Designing a nanobody against an ABM domain-containing protein

The target is an ABM domain-containing protein from Eubacteriales.

Target sequence: MSDNINLLVTYTIKGNKRQEFLAAVNQIDLVRKTRKETGNKEYRYLLPIDNYAQIVLIESWTDEECLNRHRETEHFKELVKIKEKYVINTSTENFKII

Starting nanobody, numbered sequentially along the chain: QVQLVESGGGLVQAGGSLRLSCVVSGSISGIYKMGWYRQAPGKQRELVAAITSDGSTSYVDSVKGRFTISKDNAKKTVYLQMNSLKPEDTADYFCNLIDLQYNLDDVWGQGTQVTVSS

The predicted pose of the binder on its target:
Amino acid sequence: MSDNINLLVTYTIKGNKRQEFLAAVNQIDLVRKTRKETGNKEYRYLLPIDNYAQIVLIESWTDEECLNRHRETEHFKELVKIKEKYVINTSTENFKII
Amino acid sequence: QVQLVESGGGLVQAGGSLRLSCVVSGSISGIYKMGWYRQAPGKQRELVAAITSDGSTSYVDSVKGRFTISKDNAKKTVYLQMNSLKPEDTADYFCNLIDLQYNLDDVWGQGTQVTVSS
């Protein structure tokens, strides 16, 4: 049974700055730090081949408590500053693995 | 569910002023970015001004010095003070909210019309 929280997050990035967003994320070592958190099951950025302004994040967490703790980490607070600078639209879908 | 309701639009003479209000209903995170966009007939919607939850602001060049975005946290309201209005400012104005903490979907208001006559 998949009781995980599974999110597909689509960011639209302003201007032609998708690579700058990714460079900022890499500079703070976000993916590695997030994957070490208790309850993280997936944390992966994807680049849509048909929309160069978008970045997709797939993330999976054991439960909402783990996801809430993620939002209190220092690397999450750094990510918020990156999002403030680059993101002009956010859309999130919940999904289940059957 | 978060909803945004704009008000304050109307007909105004060139050189005049209007203040738009965007009232947020529902629960919002402590970390967000709100903005005003405008869309003239046949044009794409464009960002006019934005304000973050920490108070930082930004403006498109065509409105700098004339428009001011501000917020009142107690009233959960974001304002756009528009001074020295020009006919080219005529558009539907839309309020938008981006949640930076929880990645909730963006929220848009229904818009308020501003018409600037010469």

Every structure and change in binding here comes from computation, not from measurement.

In the binder, K33 of CDR1 hydrogen-bonds to the backbone of target E84 and V87, D54 of CDR2 sits near the like charge of target E84, and D106 of CDR3 hydrogen-bonds to target N89 and T90. Should K33L/D54E/D106E be avoided?

Prediction: Yes, binding drops, and no reliable pose emerges. Leucine cannot make lysine's side-chain hydrogen bonds, though any of the replacements could be responsible.

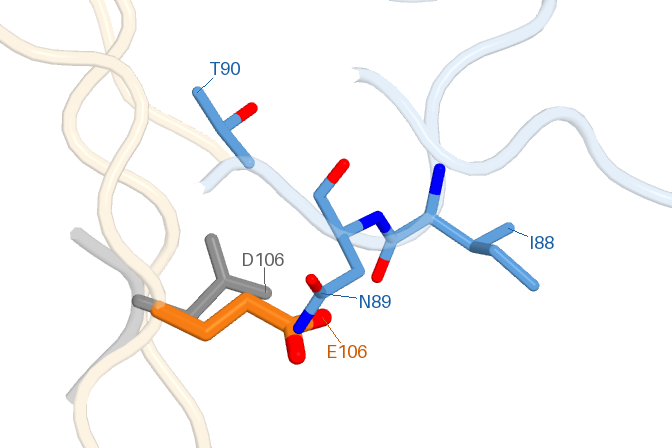
D106E overlaid on the earlier pose, with the old side chain gray, the new one orange, and target I88, N89 and T90 blue. Each close-up shows one of several predicted models, with close polar atoms joined by dashes; the text goes by what most predictions agree on, which may be fewer bonds.

Binder L100 in CDR3 rests against the target's helical K83 and E84, and its backbone hydrogen-bonds to K83. Suppose someone swaps in L100I. Would that be an upgrade?

Prediction: No, a downgrade, with the binder's placement left uncertain. Isoleucine is also hydrophobic but branches nearer the backbone, so shape probably matters here.

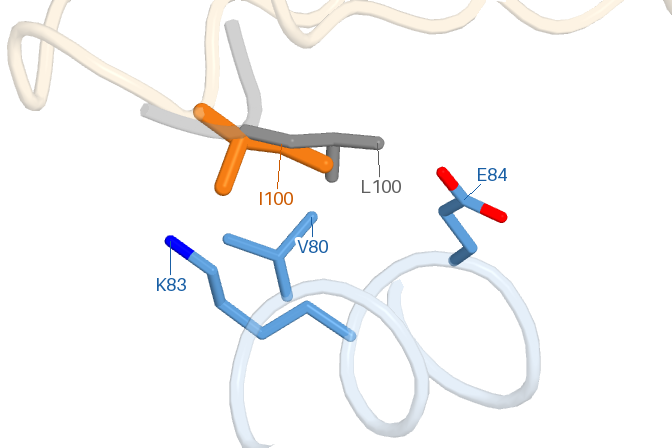
L100I overlaid on the earlier pose, beside target V80, K83 and E84.

Binder I31 in CDR1 touches target V80, binder K33 bonds to the target backbone, and binder Y102 in CDR3 lies against target R71. Does I31W/K33L/Y102W weaken or strengthen the modelled association?

Prediction: It weakens it, and the new contacts cannot be trusted. Bulky tryptophans or the missing lysine may be the cause.

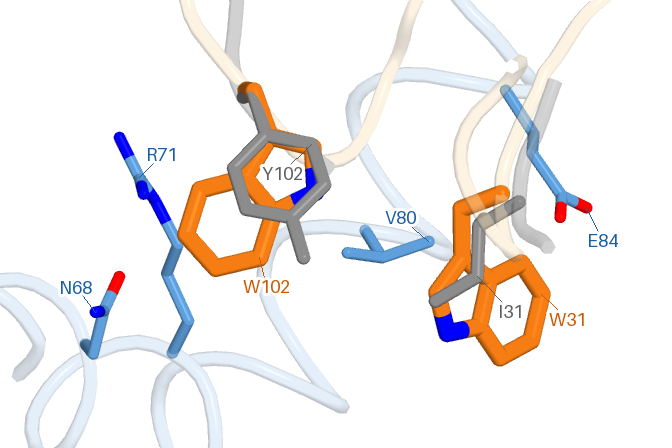
Y102W and I31W overlaid on the earlier pose, near target R71 and V80.

In CDR3, Q101 only grazes target R71, F76 and K83, while binder L104 brushes target T90. True or false: Q101Y/L104R is computed to bind less tightly than the starting design.

Prediction: False; it binds more tightly and becomes the best design so far. Y101 settles against target R71 and F76, and binder framework residue Y37 gains a hydrogen bond to the backbone of target I88. R104 still hardly reaches the target. The new aromatic packing may help, but the arginine could also contribute.

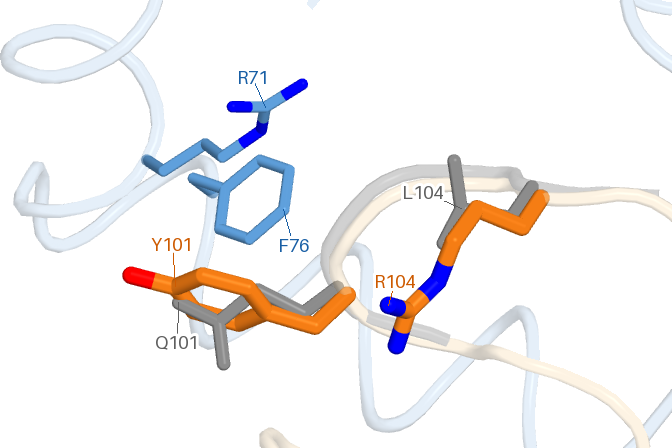
Q101Y and L104R with target R71 and F76.

Binder I31, L100 and Y101 cover the target's helical surface, at V80, at K83 and E84, and at R71 and F76 respectively. Is I31R/L100Y/Y101Q expected to enhance or reduce affinity?

Prediction: It reduces it sharply, leaving no dependable pose. Tyrosine may fit poorly in the leucine's place, although its effect is not isolated.

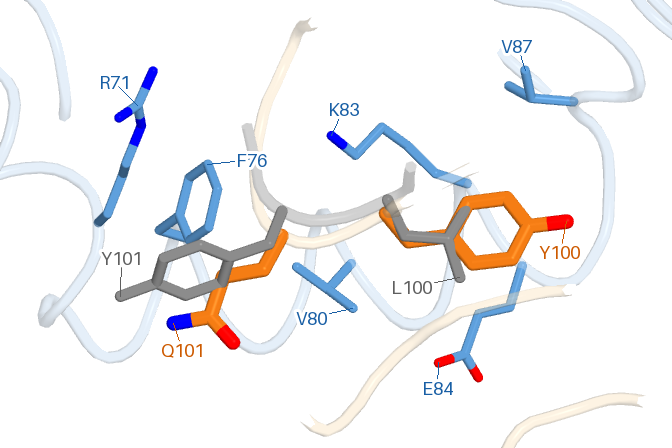
L100Y and Y101Q with target R71, F76, K83 and E84.

Binder K33 and L100 both meet target E84, one by hydrogen bonding and the other by packing. Should K33Q/L100S be avoided?

Prediction: Yes, binding falls steeply, and the complex is poorly defined. Removing a positive charge and a hydrophobic side chain plausibly loosens the hold around that glutamate.

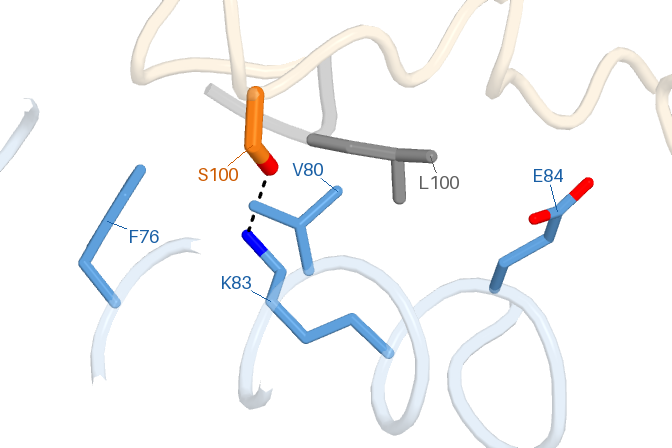
L100S with target F76, V80, K83 and E84.

Binder Y101 leans on target R71 and F76, and its neighbor Y102 on the same arginine. Suppose the pair becomes Y101E/Y102R. Is that an upgrade?

Prediction: No, more of a wash, and the mutant is not kept. E101 still meets target F76, and R102 lies against target R71 despite their like charges. Neither ring appears essential.

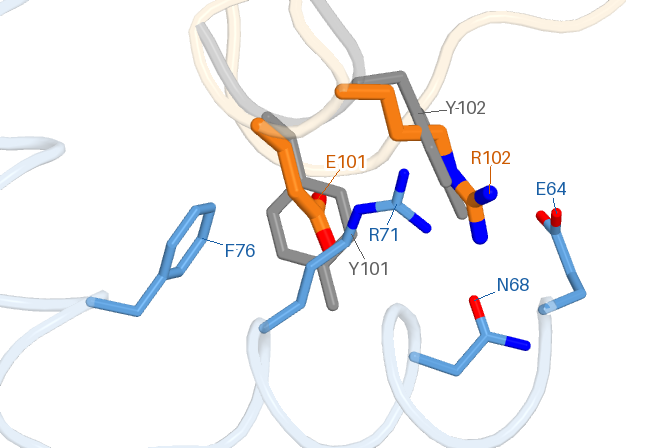
Y101E and Y102R with target E64, N68, R71 and F76.

In CDR3, N96 skims target I88, Y101 contacts target R71 and F76, and D106 hydrogen-bonds to target N89 and the T90 backbone. Does N96G/Y101Q/D106T weaken or strengthen the modelled association?

Prediction: It strengthens it greatly, and all three replacements carry forward. G96 makes no lasting contact, Q101 touches target F76, and T106 keeps the bonds to target T90 and the packing against N89. Hydrogen bonds from binder position 106 to target N89 and from binder T52 to target E84 disappear, so the contacts do not explain the gain. Threonine's preference for extended backbone may suit pairing with the target strand.

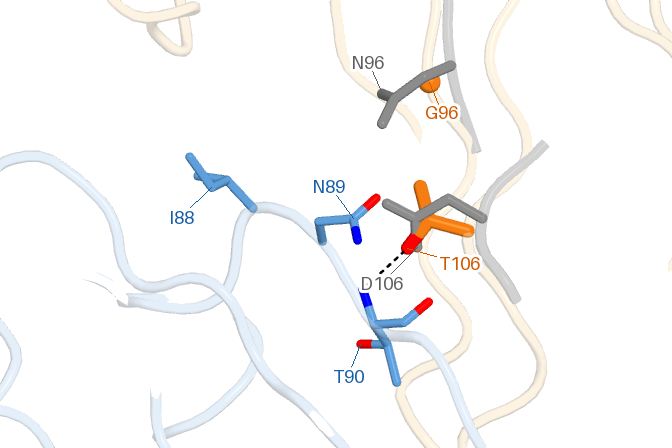
D106T and N96G with target I88, N89 and T90.

Binder I98 in CDR3 presses against target V87 and I88. True or false: I98G is computed to bind less tightly than the best design so far.

Prediction: False; it binds more tightly and is kept. G98 has no stable target contact, and binder Q101 stops packing against target F76. These losses do not account for the improvement; perhaps glycine lets the loop settle with less strain.

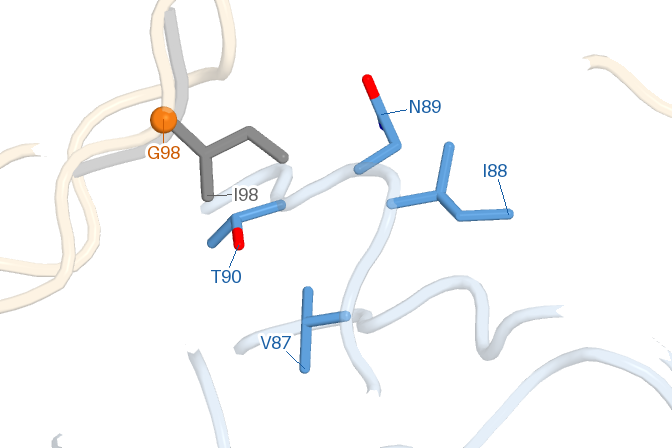
I98G with target V87, I88, N89 and T90.

Binder L100 now nestles among target V80, K83 and E84. Is L100F expected to enhance or reduce affinity?

Prediction: It reduces it greatly. F100 retains target K83 and E84 but trades V80 for V87. Binder T52 loses target E84, while binder Q44 picks up target I88. The rigid ring seems to shift the interface away from the fit that leucine allows.

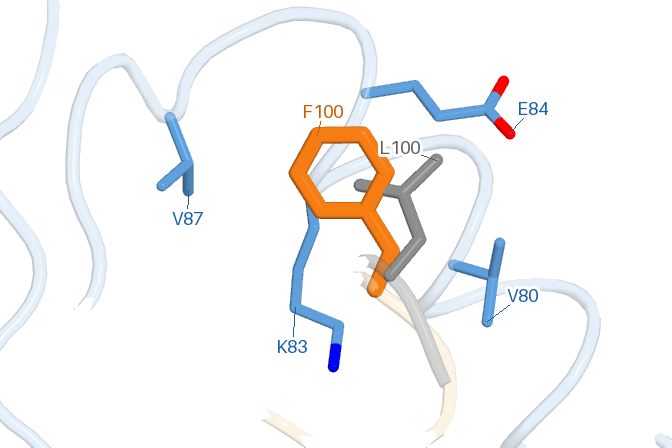
L100F with target V80, K83, E84 and V87.

Binder L100 and Y102 lie on the target's helical surface. N103, also in CDR3, packs against target V9, Y11 and T90 and hydrogen-bonds to Y11, K83 and, through its backbone, T92. Should L100H/Y102R/N103L be avoided?

Prediction: Yes, binding drops heavily, without a credible pose. The mutant puts a polar ring at a hydrophobic contact and removes asparagine's hydrogen-bonding amide, either of which could be costly.

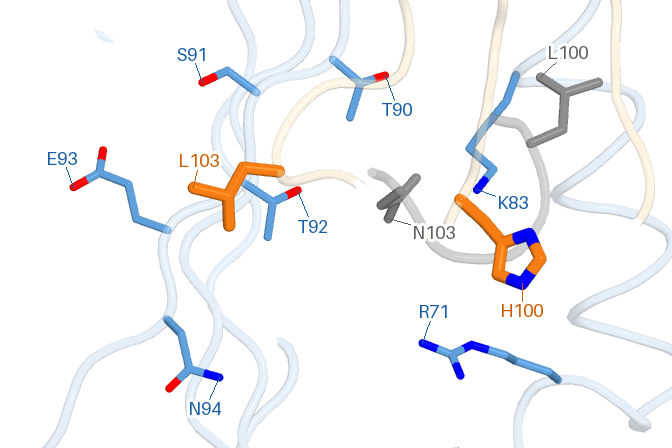
L100H and N103L overlaid on the earlier pose, near target K83, T90 and T92.

Binder D105 in CDR3 hydrogen-bonds to the backbone of target T92. Suppose D105S goes in alone. Would that be an upgrade?

Prediction: No, a large downgrade, and the binder cannot be placed reliably. Serine, shorter and uncharged, is probably a poorer partner for that backbone.

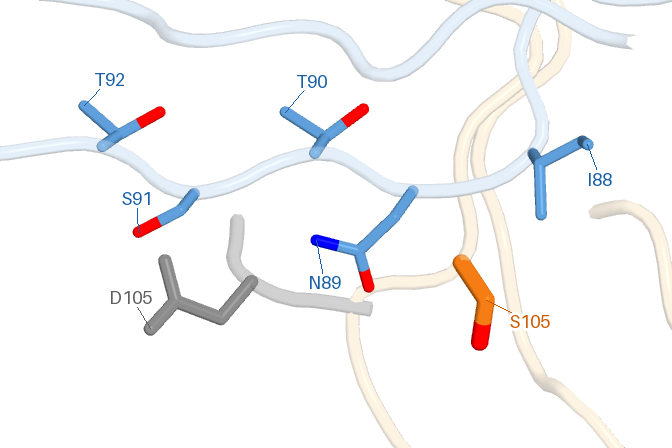
D105S overlaid on the earlier pose, along target I88 through T92.

Binder L100 touches target V80, K83 and E84, the binder's Q101 backbone bonds to target R71, and binder N103 bridges target Y11 and K83. Does L100F/Q101R/N103D weaken or strengthen the modelled association?

Prediction: It weakens it severely. R101 meets target F76, and D103 forms a salt bridge with target K83 but lies near the negative target E59, which may offset the benefit. F100 again loses target V80 and, being harmful alone, could explain much of the decline.

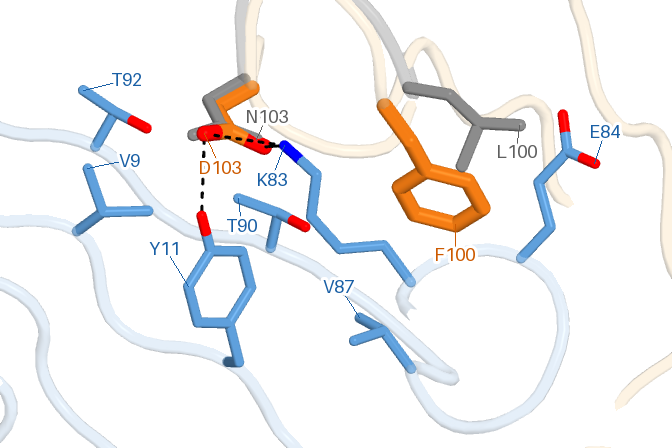
N103D and L100F with target V9, Y11, K83, E84 and V87.

Binder R104 scarcely reaches target T90. True or false: R104Y is computed to bind less tightly than the best design so far.

Prediction: True, it binds less tightly. Y104 is just as peripheral, so direct contacts offer no explanation. Arginine may help through its charge or its effect on the loop.

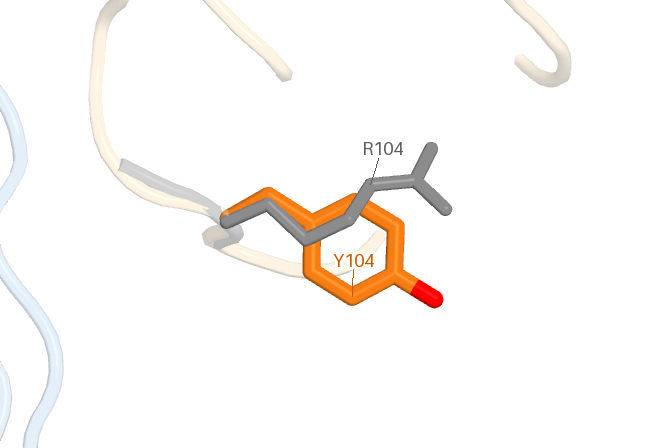
R104Y, with no target residue close enough to be drawn.

Binder T52 in CDR2 and L100 both touch target E84, while binder D105 holds the backbone of target T92. Is T52K/L100N/D105R expected to enhance or reduce affinity?

Prediction: It reduces it, and the binder adopts a different pose. K52 has no persistent contact, N100 keeps its backbone bond to target K83 and adds bonds to T90, and R105 lies against target N94. These contacts apparently do not make up for those lost.

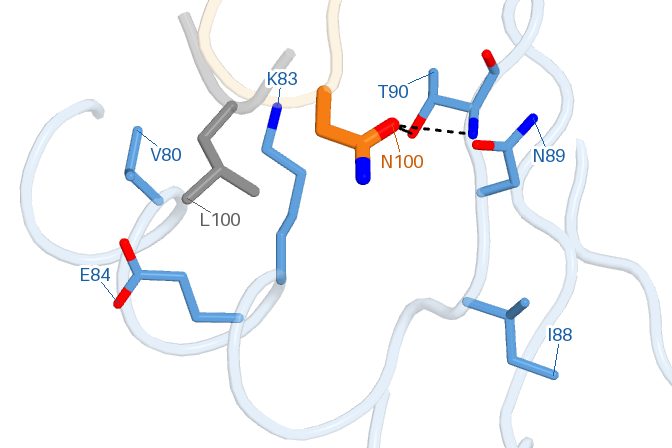
L100N with target V80, K83, E84 and T90.

Binder Y102 rests on target R71, and binder T106 runs alongside target N89 and T90. Should Y102E/T106S be avoided?

Prediction: Yes, binding is much weaker and the pose uncertain. Glutamate beside arginine might look attractive, but any benefit may be outweighed by losing tyrosine's packing or threonine's strand-favoring branch.

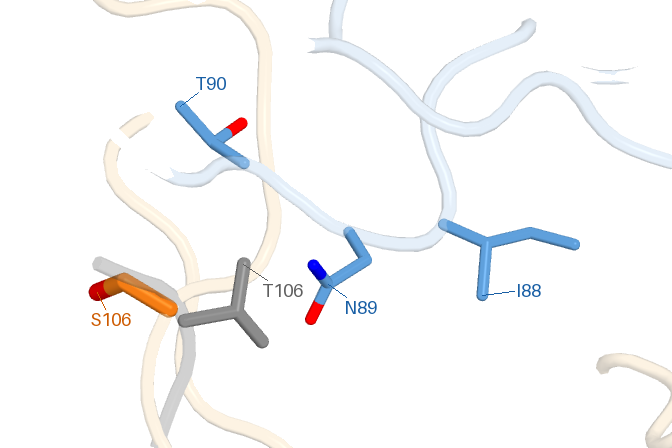
T106S overlaid on the earlier pose, beside target I88, N89 and T90.

Binder L100, Y102 and T106 meet the target around K83, R71 and T90 respectively. Suppose someone swaps in L100V/Y102F/T106M. Is that an upgrade?

Prediction: No, a major downgrade, with no trustworthy arrangement. Valine shares isoleucine's early branching and methionine lacks threonine's hydroxyl, so both are plausible causes.

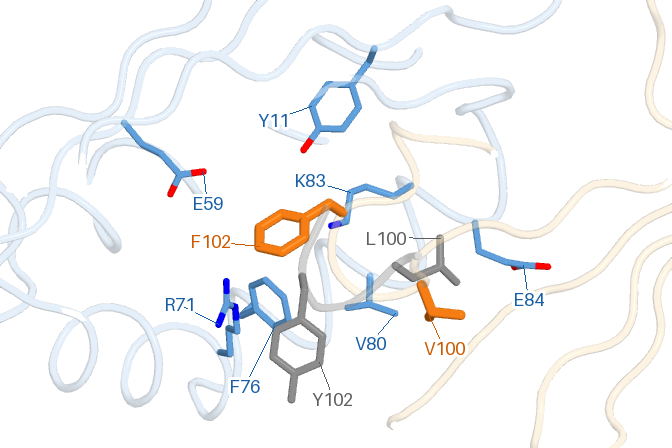
L100V and Y102F overlaid on the earlier pose, near target R71, V80, K83 and E84.

Binder T52 and L100 each pack against target E84. Does T52R/L100Y weaken or strengthen the modelled association?

Prediction: It weakens it greatly, and the contacts remain unresolved. Arginine could in principle pair with the glutamate, but the result fits the earlier signs that a ring is unwelcome at binder position 100.

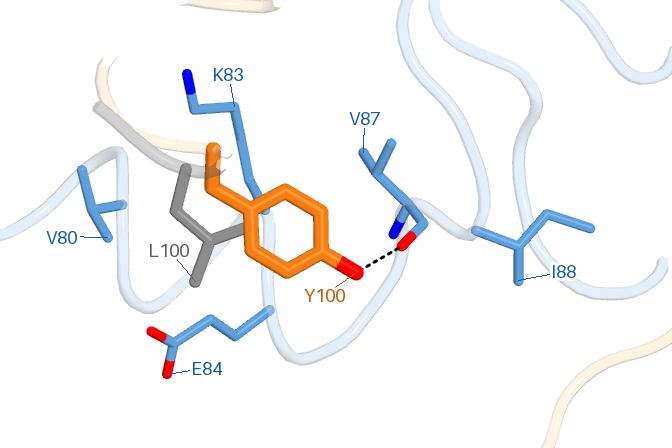
L100Y with target V80, K83, E84, V87 and I88.

The best design overall is N96G/I98G/L104R/D106T, with position 101 back at its original glutamine. It is predicted to bind far better than the start, through a confidently modelled interface.

Final sequence: QVQLVESGGGLVQAGGSLRLSCVVSGSISGIYKMGWYRQAPGKQRELVAAITSDGSTSYVDSVKGRFTISKDNAKKTVYLQMNSLKPEDTADYFCGLGDLQYNRDTVWGQGTQVTVSS

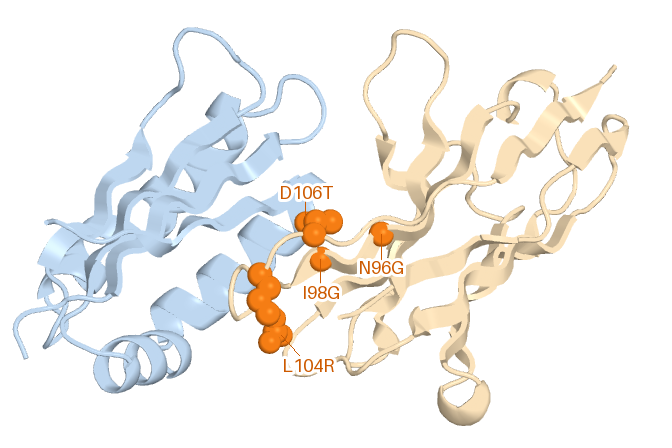
The final complex, with the target pale blue, the binder pale orange and side chains that differ from the start as orange spheres.

What does this target want from a binder? The predictions favor a CDR3 that grips both its helical surface and the strand from I88 to T92. That means leucine at binder position 100 against target V80, K83 and E84, aspartate at 105 for the backbone of target T92, and probably threonine at 106 alongside target N89 and T90. Asparagine at 103, linking target Y11 and K83, also looks worth keeping, though it is never replaced alone. Binder K33 and T52 add support at target E84, while framework Y37 and W108 meet target I88 and N89 respectively.

The predictions also favor glycine at binder position 98 and arginine over tyrosine at 104, despite their scant contact, and glycine at 96 comes as part of a favorable combination. Positions 101 and 102 tolerate some variety. The changes to avoid are shortening D105 to serine, probably removing K33, and above all replacing L100, since every mutant without that leucine is predicted to bind worse, even the one carrying only isoleucine in its place.